User: Here is the target, a peptidyl-prolyl cis-trans isomerase from Chromatiales: MQIEKNVVARLNYVLKDDDGAIIDATQTRVFEYIHGFGNLIPALENQLSGKKEGDRCQITIEPEDAYGLHDETAVIKVPRSRFDPAVELVEGNMVETLGPEGRIEMLILSVDGDEVTVDLNHPLAGLRLHFDVEVGGLRMGHPDEIKHGRVHPGGHHLMVGDSTYMGDWEGGPEVDSTKEQGETRG

And here is the starting design, a 68-residue minibinder: MKKINVSEEDLELLEKKLPDAEIEVVQSNPFQGKMSLYVKYRDKNGRWVAFFEVDGDELTLKQIRPRR

The two are predicted to dock like this:
């Protein structure tokens, strides 16, 4: 099996900056995506096309194609009273506050008395990103995953009855219509 | 100008989250083992860049900032 449209691929990735520092990684987590639905940056998805289990690819992605350019006007100063008094404000840490659409995260750039300088940009904004990706397990997406273009956690046992049949075909795979018990799986 | 690069399901969730917005760009990327949606949009209050974390059928706002 190779990566192509409607295939779910498990990926192991390491993300580095220009200095080679690791800034994100799957590590022990399971990360899966369904191919051909825009879940990944197009350049990465294109390189993964045709790959098989155990294959690797490396891609460099400019900030404007990843998490955006860093916008200096989004670096703002706020009073300490905006933050939960129980939260320790440490330079380099993320902190939550109440924003217009609910709780949002901000990077603390400095704390100077009652004045906290924070950055509203994504933590990876402005960074050129170096992805190192290894292809893990491959499977065909379930009909519901293909319909929605997204992997469902435990996705195979949450589909019951005729909802797994596709289009004009009557001969779609039979799905287990038994009731769910216990866990769901990613 | 740009484009919508995201799954149909996640776009539907985003449209529910931002019902009165003109969504200009959506780009889905992995971050911390989940999908992250980079969104540029406009509403009556201004122009915005926002990032949402996808967790099942929920979108959680992580960052938002004004933009030109």
């Amino acid at each position: 099996m190779q990566i192509e449209k409607n295939v779910v691929a498990r990926l192991n990735y390491v993300l580095k900056d220009d200095d080679g520092a690791i800034i994100d990684a799957t590590q022990t987590r399971v990360f899966e995506y369904i191919h051909g639905f825009g879940n990944l940056i197009p350049a990465l998805e294109n390189q993964l096309s045709g790959k098989k289990e155990g294959d690797r690819c490396q891609i460099t992605i400019e900030p404007e194609d990843a998490y955006g350019l860093h916008d200096e006007t989004a670096v703002i100063k706020v009073p300490r009273s905006r933050f939960d008094p129980a939260v320790e404000l440490v330079e380099g840490n993320m902190v939550e506050t109440l924003g217009p659409e609910g709780r949002i995260e901000m990077l603390i750039l400095s704390v100077d008395g009652d004045e906290v300088t924070v950055d509203l940009n994504h933590p990876l904004a402005g960074l050129r990103l170096h992805f190192d990706v290894e292809v893990g397990g491959l499977r065909m997406g379930h009909p519901d995953e293909i319909k929605h273009g997204r992997v469902h956690p435990g996705g195979h046992h949450l589909m019951v009855g005729d909802s797994t049949y596709m289009g004009d075909w009557e001969g779609g795979p039979e799905v287990d219509s038994t009731k769910e018990q216990g866990e769901t799986r990613g | 100008m740009k484009k919508i690069n995201v799954s149909e399901e996640d776009l539907e969730l985003l449209e529910k989250k931002l019902p009165d917005a003109e969504i200009e760009v959506v780009q889905s990327n992995p971050f911390q083992g989940k999908m992250s949606l980079y969104v540029k949009y406009r509403d009556k209050n201004g122009r915005w860049v926002a990032f949402f974390e996808v967790d099942g059928d929920e979108l959680t706002l992580k960052q938002i900032r004004p933009r030109r």

What does the site look like?

Reply: On the target, it includes an aromatic and aliphatic patch formed by Y13, F31, L40, Y67 and F131, along with H122, a stretch from P100 to E105, and the charged D71 and R150. The binder meets it mainly with its strands and loops. Every structure and binding outcome here is computed from modeled complexes, and none is measured.

User: Rate R65N in the binder: helps, hurts, or neutral?

Reply: It is predicted to hurt. Binder R65, on strand 5, forms a salt bridge with target D71, hydrogen-bonds to N121 and lies against A74. The mutant cannot be placed reliably, so its contacts are unknown, but asparagine probably lacks the reach and charge to stand in. R65 stays.

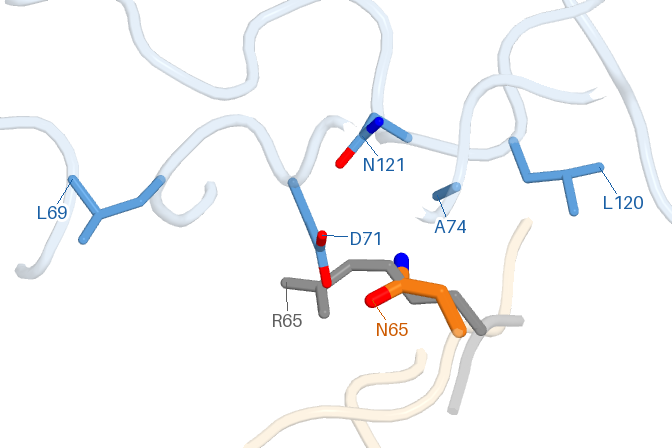
R65N near target D71, A74 and N121, with the old side chain gray, the new one orange and target residues blue. Only one of the repeated predictions is pictured each time, with dashes for its possible hydrogen bonds; a bond that most other predictions lack is treated as absent in the text.

User: Does M35W improve complementarity with the target?

Reply: No, predicted binding is about the same. Binder M35, on strand 3, rests against target F31, N39 and L40. Tryptophan keeps these and adds target Y33, while the binder's own F31 loses contact with target Y67. The changes may offset each other, and the substitution is not kept.

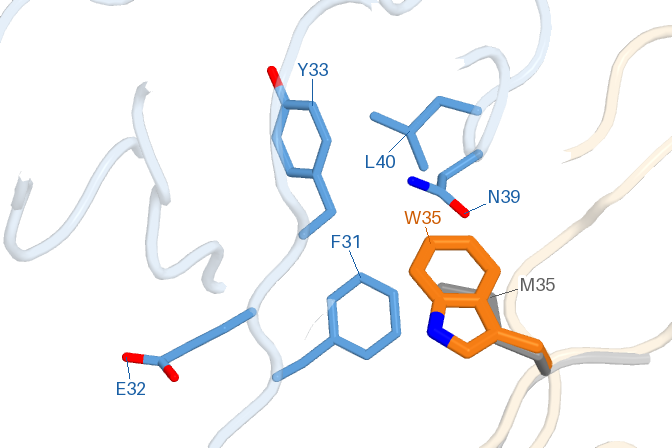
M35W beside target F31, Y33, N39 and L40.

User: Does F31L in the binder cost us anything in binding?

Reply: No, binding is predicted to hold. This strand 2 phenylalanine touches target D24, Y67, H122 and L124, and leucine retains only D24. The contacts don't explain why that loss is tolerated. With nothing gained, F31 remains.

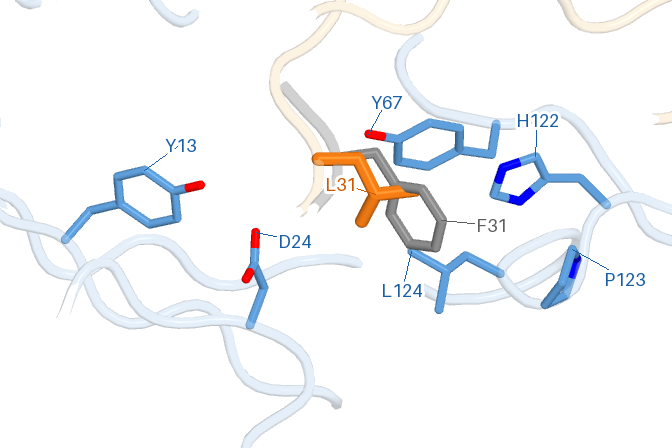
F31L among target D24, Y67, H122 and L124.

User: How would you rate Q63I?

Reply: Neutral, by prediction. Glutamine and isoleucine both lie against target H122 from strand 5, although binder R65 loses some packing with target D71 in the mutant. The glutamine's amide seems dispensable, but the swap brings no advantage and is dropped.

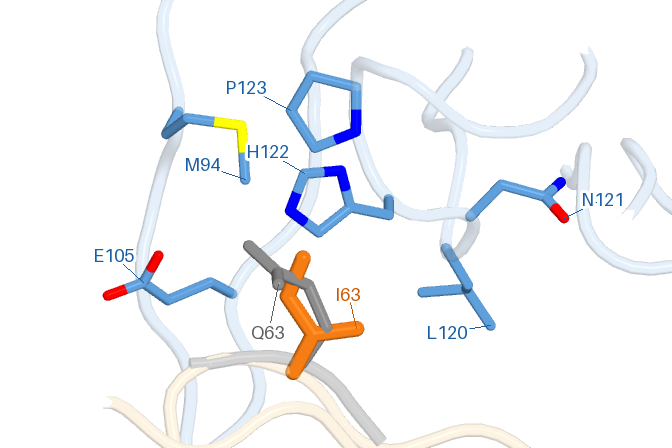
Q63I near target E105 and H122.

User: Does Q63E make a better fit?

Reply: No, predicted binding worsens sharply. Q63 sits against target H122, whereas the mutant has no trustworthy modeled arrangement. Glutamate is nearly the same shape as glutamine, and isoleucine is tolerated, so charge is the likely problem, perhaps because target E105 is nearby. Q63 stays.

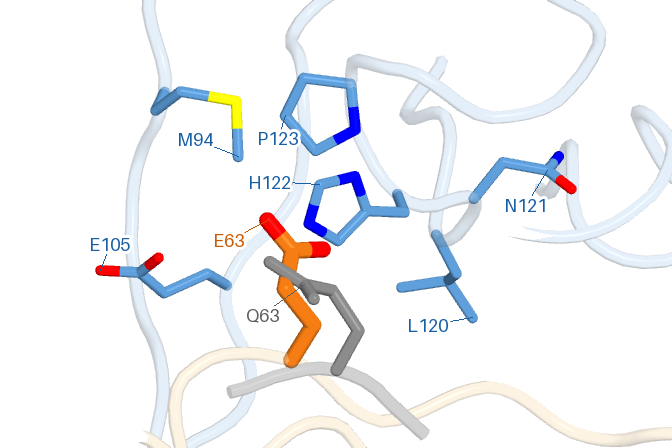
Q63E near target E105 and H122.

User: Do we give up any binding with L61M?

Reply: No, it is predicted to gain binding. Binder L61, on strand 5, touches target E101 and I104. Methionine keeps both and also reaches P100, plausibly because its longer, unbranched chain can follow the target's surface. This mutant becomes the best design so far, and the next substitution is made on it.

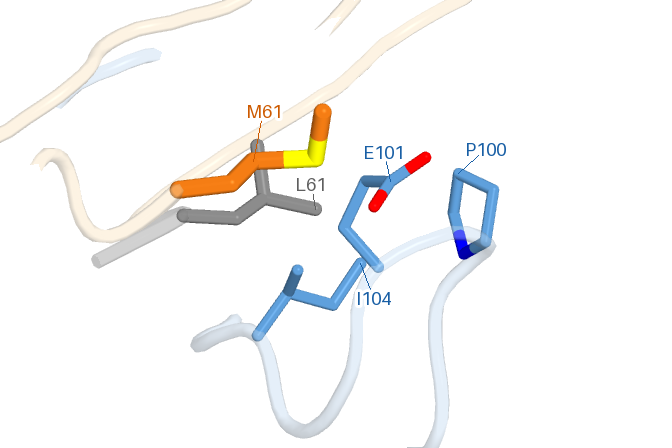
L61M against target P100, E101 and I104.

User: Is L59V helpful, harmful, or neutral?

Reply: It is predicted to be neutral. Position 59 is on the same strand, but neither leucine nor valine makes lasting contact with the target, which probably explains the indifference. L59 is retained.

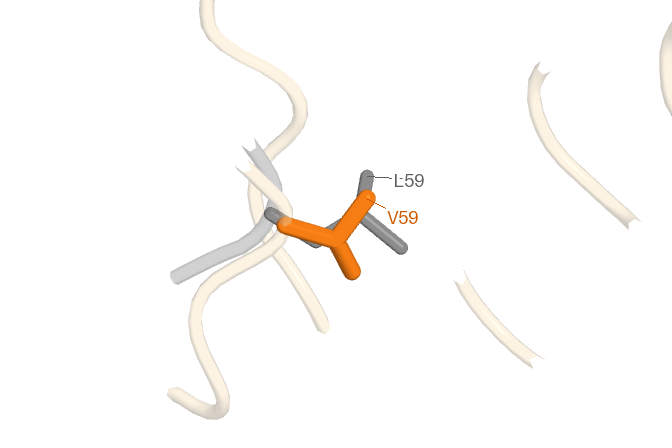
L59V, with no target residue close enough to be drawn.

User: Does S36Q improve complementarity at the interface?

Reply: Yes, modeled binding improves. Binder S36, on strand 3, only grazes target Y67, while glutamine hydrogen-bonds to target H122. Binder N29 also picks up a hydrogen bond to the backbone of target A66, relative to the L61M design. The longer side chain seems to bridge a gap that serine cannot. The best design so far now carries L61M+S36Q.

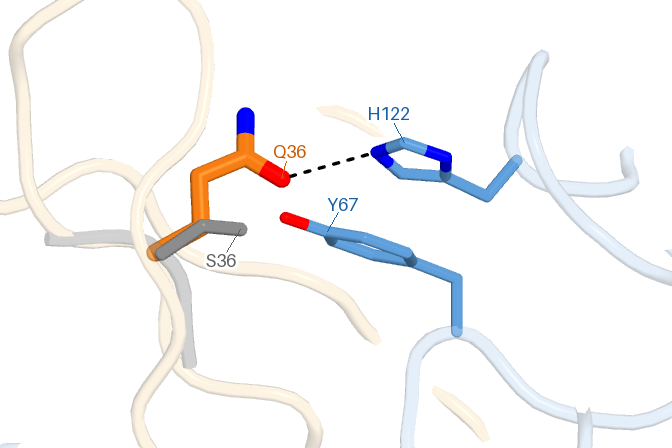
S36Q beside target Y67 and H122.

User: Is there a binding cost to F51W?

Reply: Yes, a large predicted loss. Binder F51, on strand 4, nestles against target Y67 and H122. The mutant's placement is too uncertain to read contacts from, but the larger indole may not fit a space that suits a phenyl ring. F51 stays.

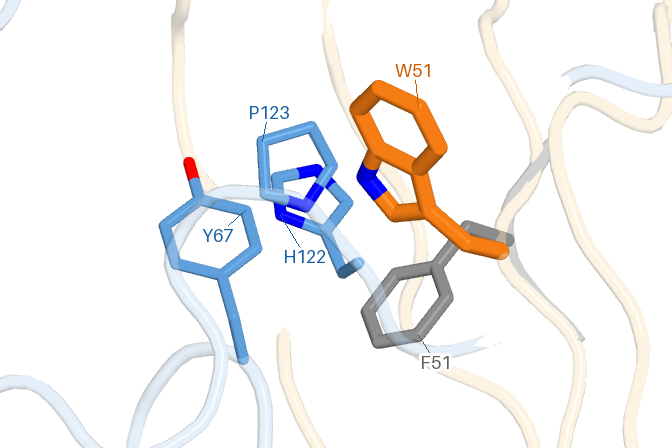
F51W laid onto the earlier design's pose, near target Y67, H122 and P123.

User: Rate N29S.

Reply: Neutral in the predictions. Binder N29, on strand 2, hydrogen-bonds to the backbone of target A66 and touches Y67. Serine instead hydrogen-bonds to Y67 and touches I41. Elsewhere, binder N5 gains a hydrogen bond to the backbone of target G38, and binder D10 adds packing against target R150. One small polar residue can apparently replace another here, but N29 is kept.

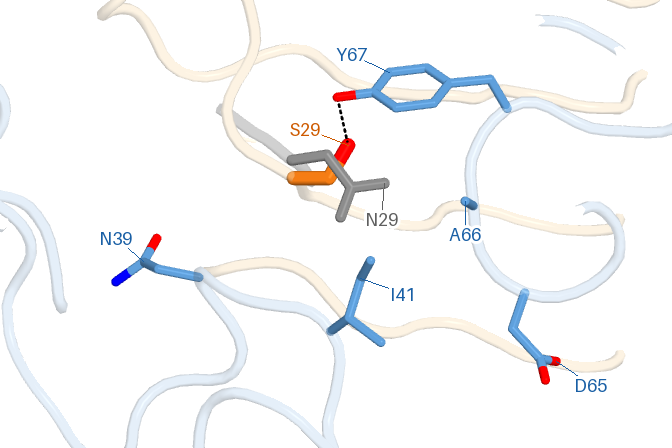
N29S among target I41, A66 and Y67.

User: Does S28A suit the target any better?

Reply: No, computed binding is essentially unchanged. Binder S28, also on strand 2, lies against target N39 and hydrogen-bonds to its backbone. Alanine keeps the contact but has no hydroxyl for the bond. Binder N5 gains a hydrogen bond to the backbone of target G38, which may compensate. The substitution is not carried forward.

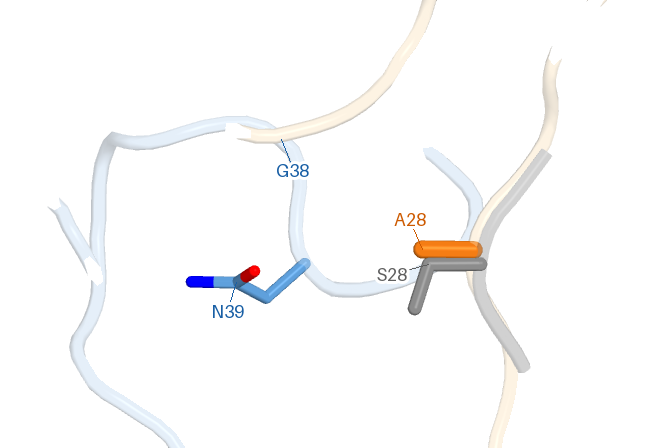
S28A next to target G38 and N39.

User: Does R65L cost us anything?

Reply: Yes, much of the predicted binding is lost. Leucine can form neither the arginine's salt bridge to target D71 nor its hydrogen bond to N121, and the modeled complex becomes unreliable. Together with R65N, this suggests that the position needs a long, positively charged side chain, so R65 remains.

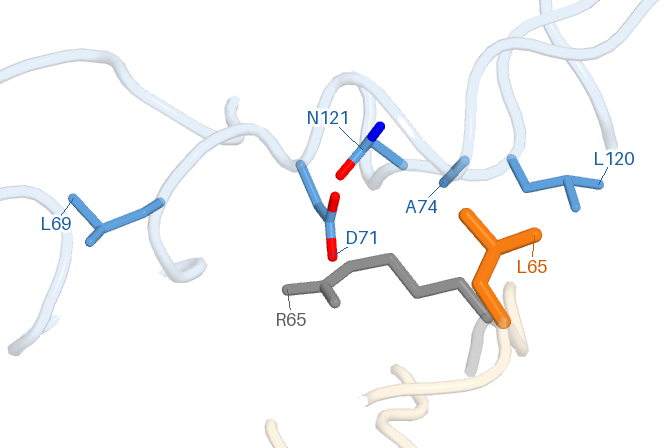
R65L laid onto the earlier design's pose, near target D71, A74 and N121.

User: Does D57T help, hurt, or make no difference?

Reply: It is predicted to hurt badly. Binder D57 sits in a loop and forms a salt bridge with target R150. No dependable binding arrangement emerges for the mutant. Losing the charge pair is the likely cause, though threonine might also disturb the loop's shape. D57 stays.

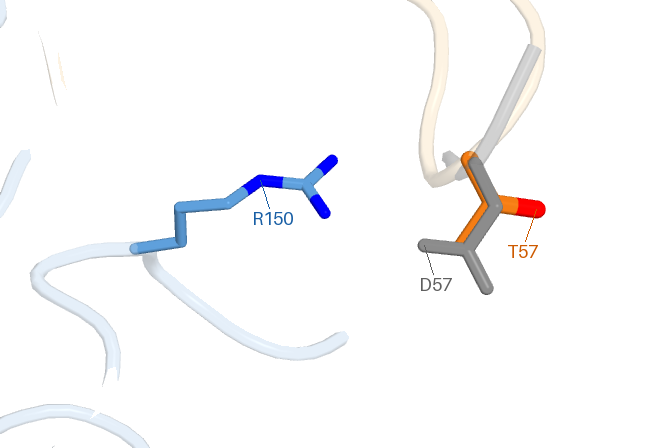
D57T laid onto the earlier design's pose, beside target R150.

User: Does N29F improve the match with the target?

Reply: No, binding is predicted to worsen. Phenylalanine spreads over target I41, D65, A66 and Y67, but gives up the asparagine's hydrogen bond to the A66 backbone, and binder Q27 loses contact with target I41. Since serine is tolerated, the position seems to prefer something small that can hydrogen-bond, even over a ring that covers more surface. N29 stays.

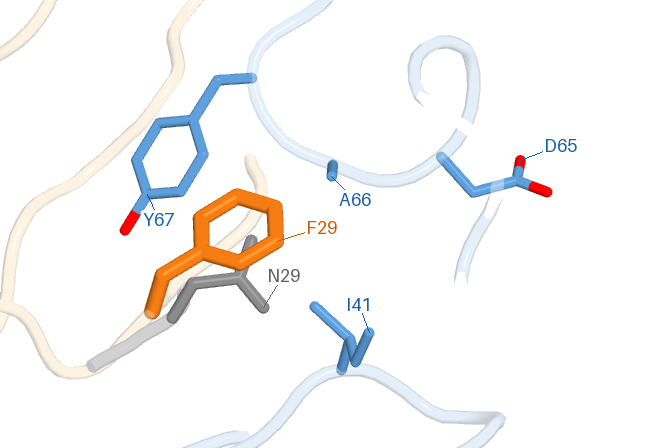
N29F against target I41, D65, A66 and Y67.

User: Does M35I sacrifice any binding?

Reply: No, predicted binding increases. Methionine touches target F31, N39 and L40, and isoleucine only F31. Elsewhere, binder N29 gains packing against target A66 and binder Y38 against target Y67, while binder I64 loses target I104. The local contacts don't explain the gain, but a branched, strand-favoring residue may help seat its neighbors. The best design so far becomes L61M+S36Q+M35I.

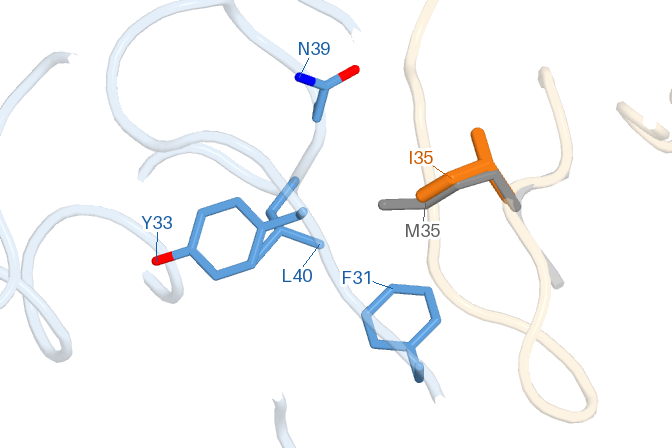
M35I near target F31, N39 and L40.

User: What is your rating for I64A?

Reply: The prediction is that it hurts. Binder I64, on strand 5, rests on target P100, whereas alanine merely brushes I104 and L120. Binder K17 also loses target E101, although binder D10 gains packing against target R150. A methyl group is probably too small to cover this nonpolar spot, and I64 is kept.

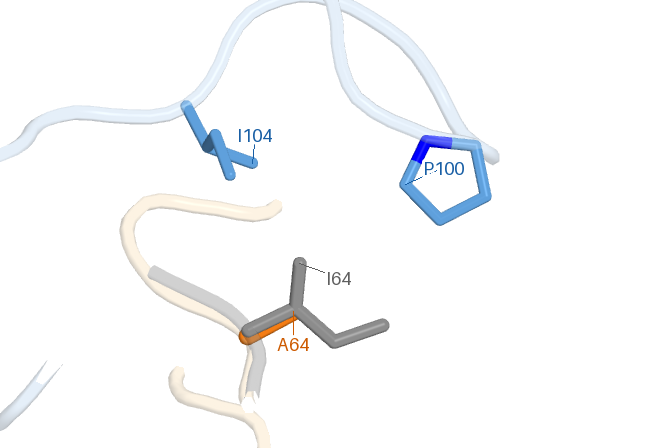
I64A near target P100 and I104.

User: Does V6Q improve complementarity?

Reply: No, modeled binding worsens. At this loop position, valine and glutamine both only skim target F37 and G38, so the direct contacts don't explain it. Binder N5 loses its hydrogen bond to the target L40 backbone and its contact with P42, and binder N29 loses packing against target A66. Binder Q27 gains target P42 and a hydrogen bond to the D65 backbone, and binder I64 regains target I104. Valine may help hold N5 in position, and it stays.

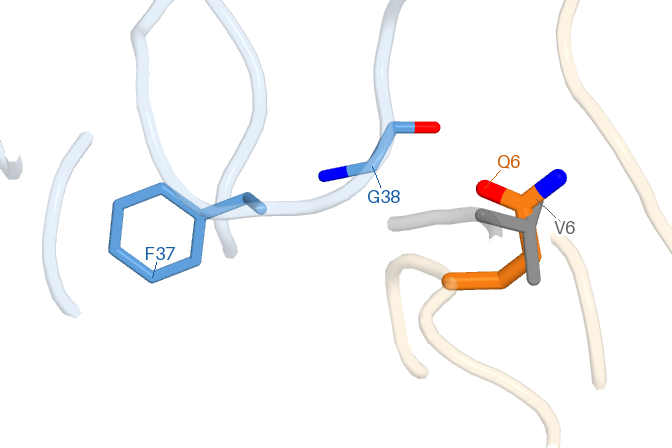
V6Q beside target F37 and G38.

User: Does I35E cost us binding?

Reply: Yes, the predicted loss is large. Isoleucine sits against target F31, while glutamate makes only glancing contact with target N39. Binder N5, N29 and F31 lose packing against target P42, A66 and Y67 respectively, though binder I64 regains target I104. Methionine, tryptophan and isoleucine are all accommodated here, so a charge beside this hydrophobic patch is the likely trouble. I35 stays.

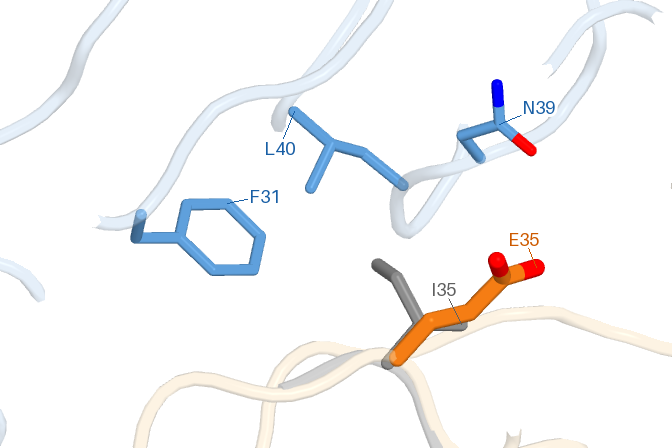
I35E near target F31, N39 and L40.

User: Which design is best overall?

Reply: The one with L61M+S36Q+M35I. It is predicted to bind far better than the starting design, and its interface is modeled with confidence.

Its sequence is: MKKINVSEEDLELLEKKLPDAEIEVVQSNPFQGKIQLYVKYRDKNGRWVAFFEVDGDELTMKQIRPRR

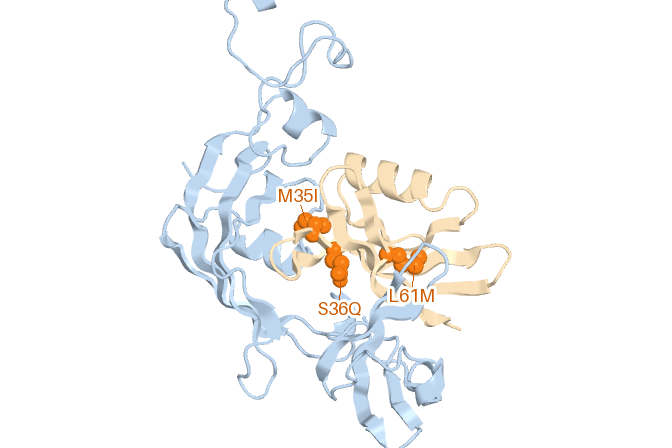
The whole final complex, with the target pale blue, the binder pale orange and the side chains that differ from the start as orange spheres.

User: What does this target want from a binder?

Reply: The predictions favor charge pairs at two places: binder R65 with target D71, and binder D57 with target R150. On the target's nonpolar surfaces, they favor isoleucine at binder position 35 against target F31, methionine at 61 across P100, E101 and I104, and isoleucine at 64 on P100. Near target H122, they favor phenylalanine at 51 and a hydrogen-bonding glutamine at 36. Position 29 does best small and polar, and position 6 does better with valine than glutamine.

Binder P30 sits in the target's aromatic patch, and binder K62 pairs with target E105, but neither is varied, so their importance is only inferred. Binder positions 28, 31 and 59 tolerate the smaller residues tried, and 63 accepts isoleucine.

The predictions argue against glutamate at 35 or 63, removing the charge at 57 or 65, enlarging the ring at 51, adding a ring at 29, and shrinking 64. Touching more of the target is no guarantee of better predicted binding, since the side chain's size and chemistry must also suit the spot.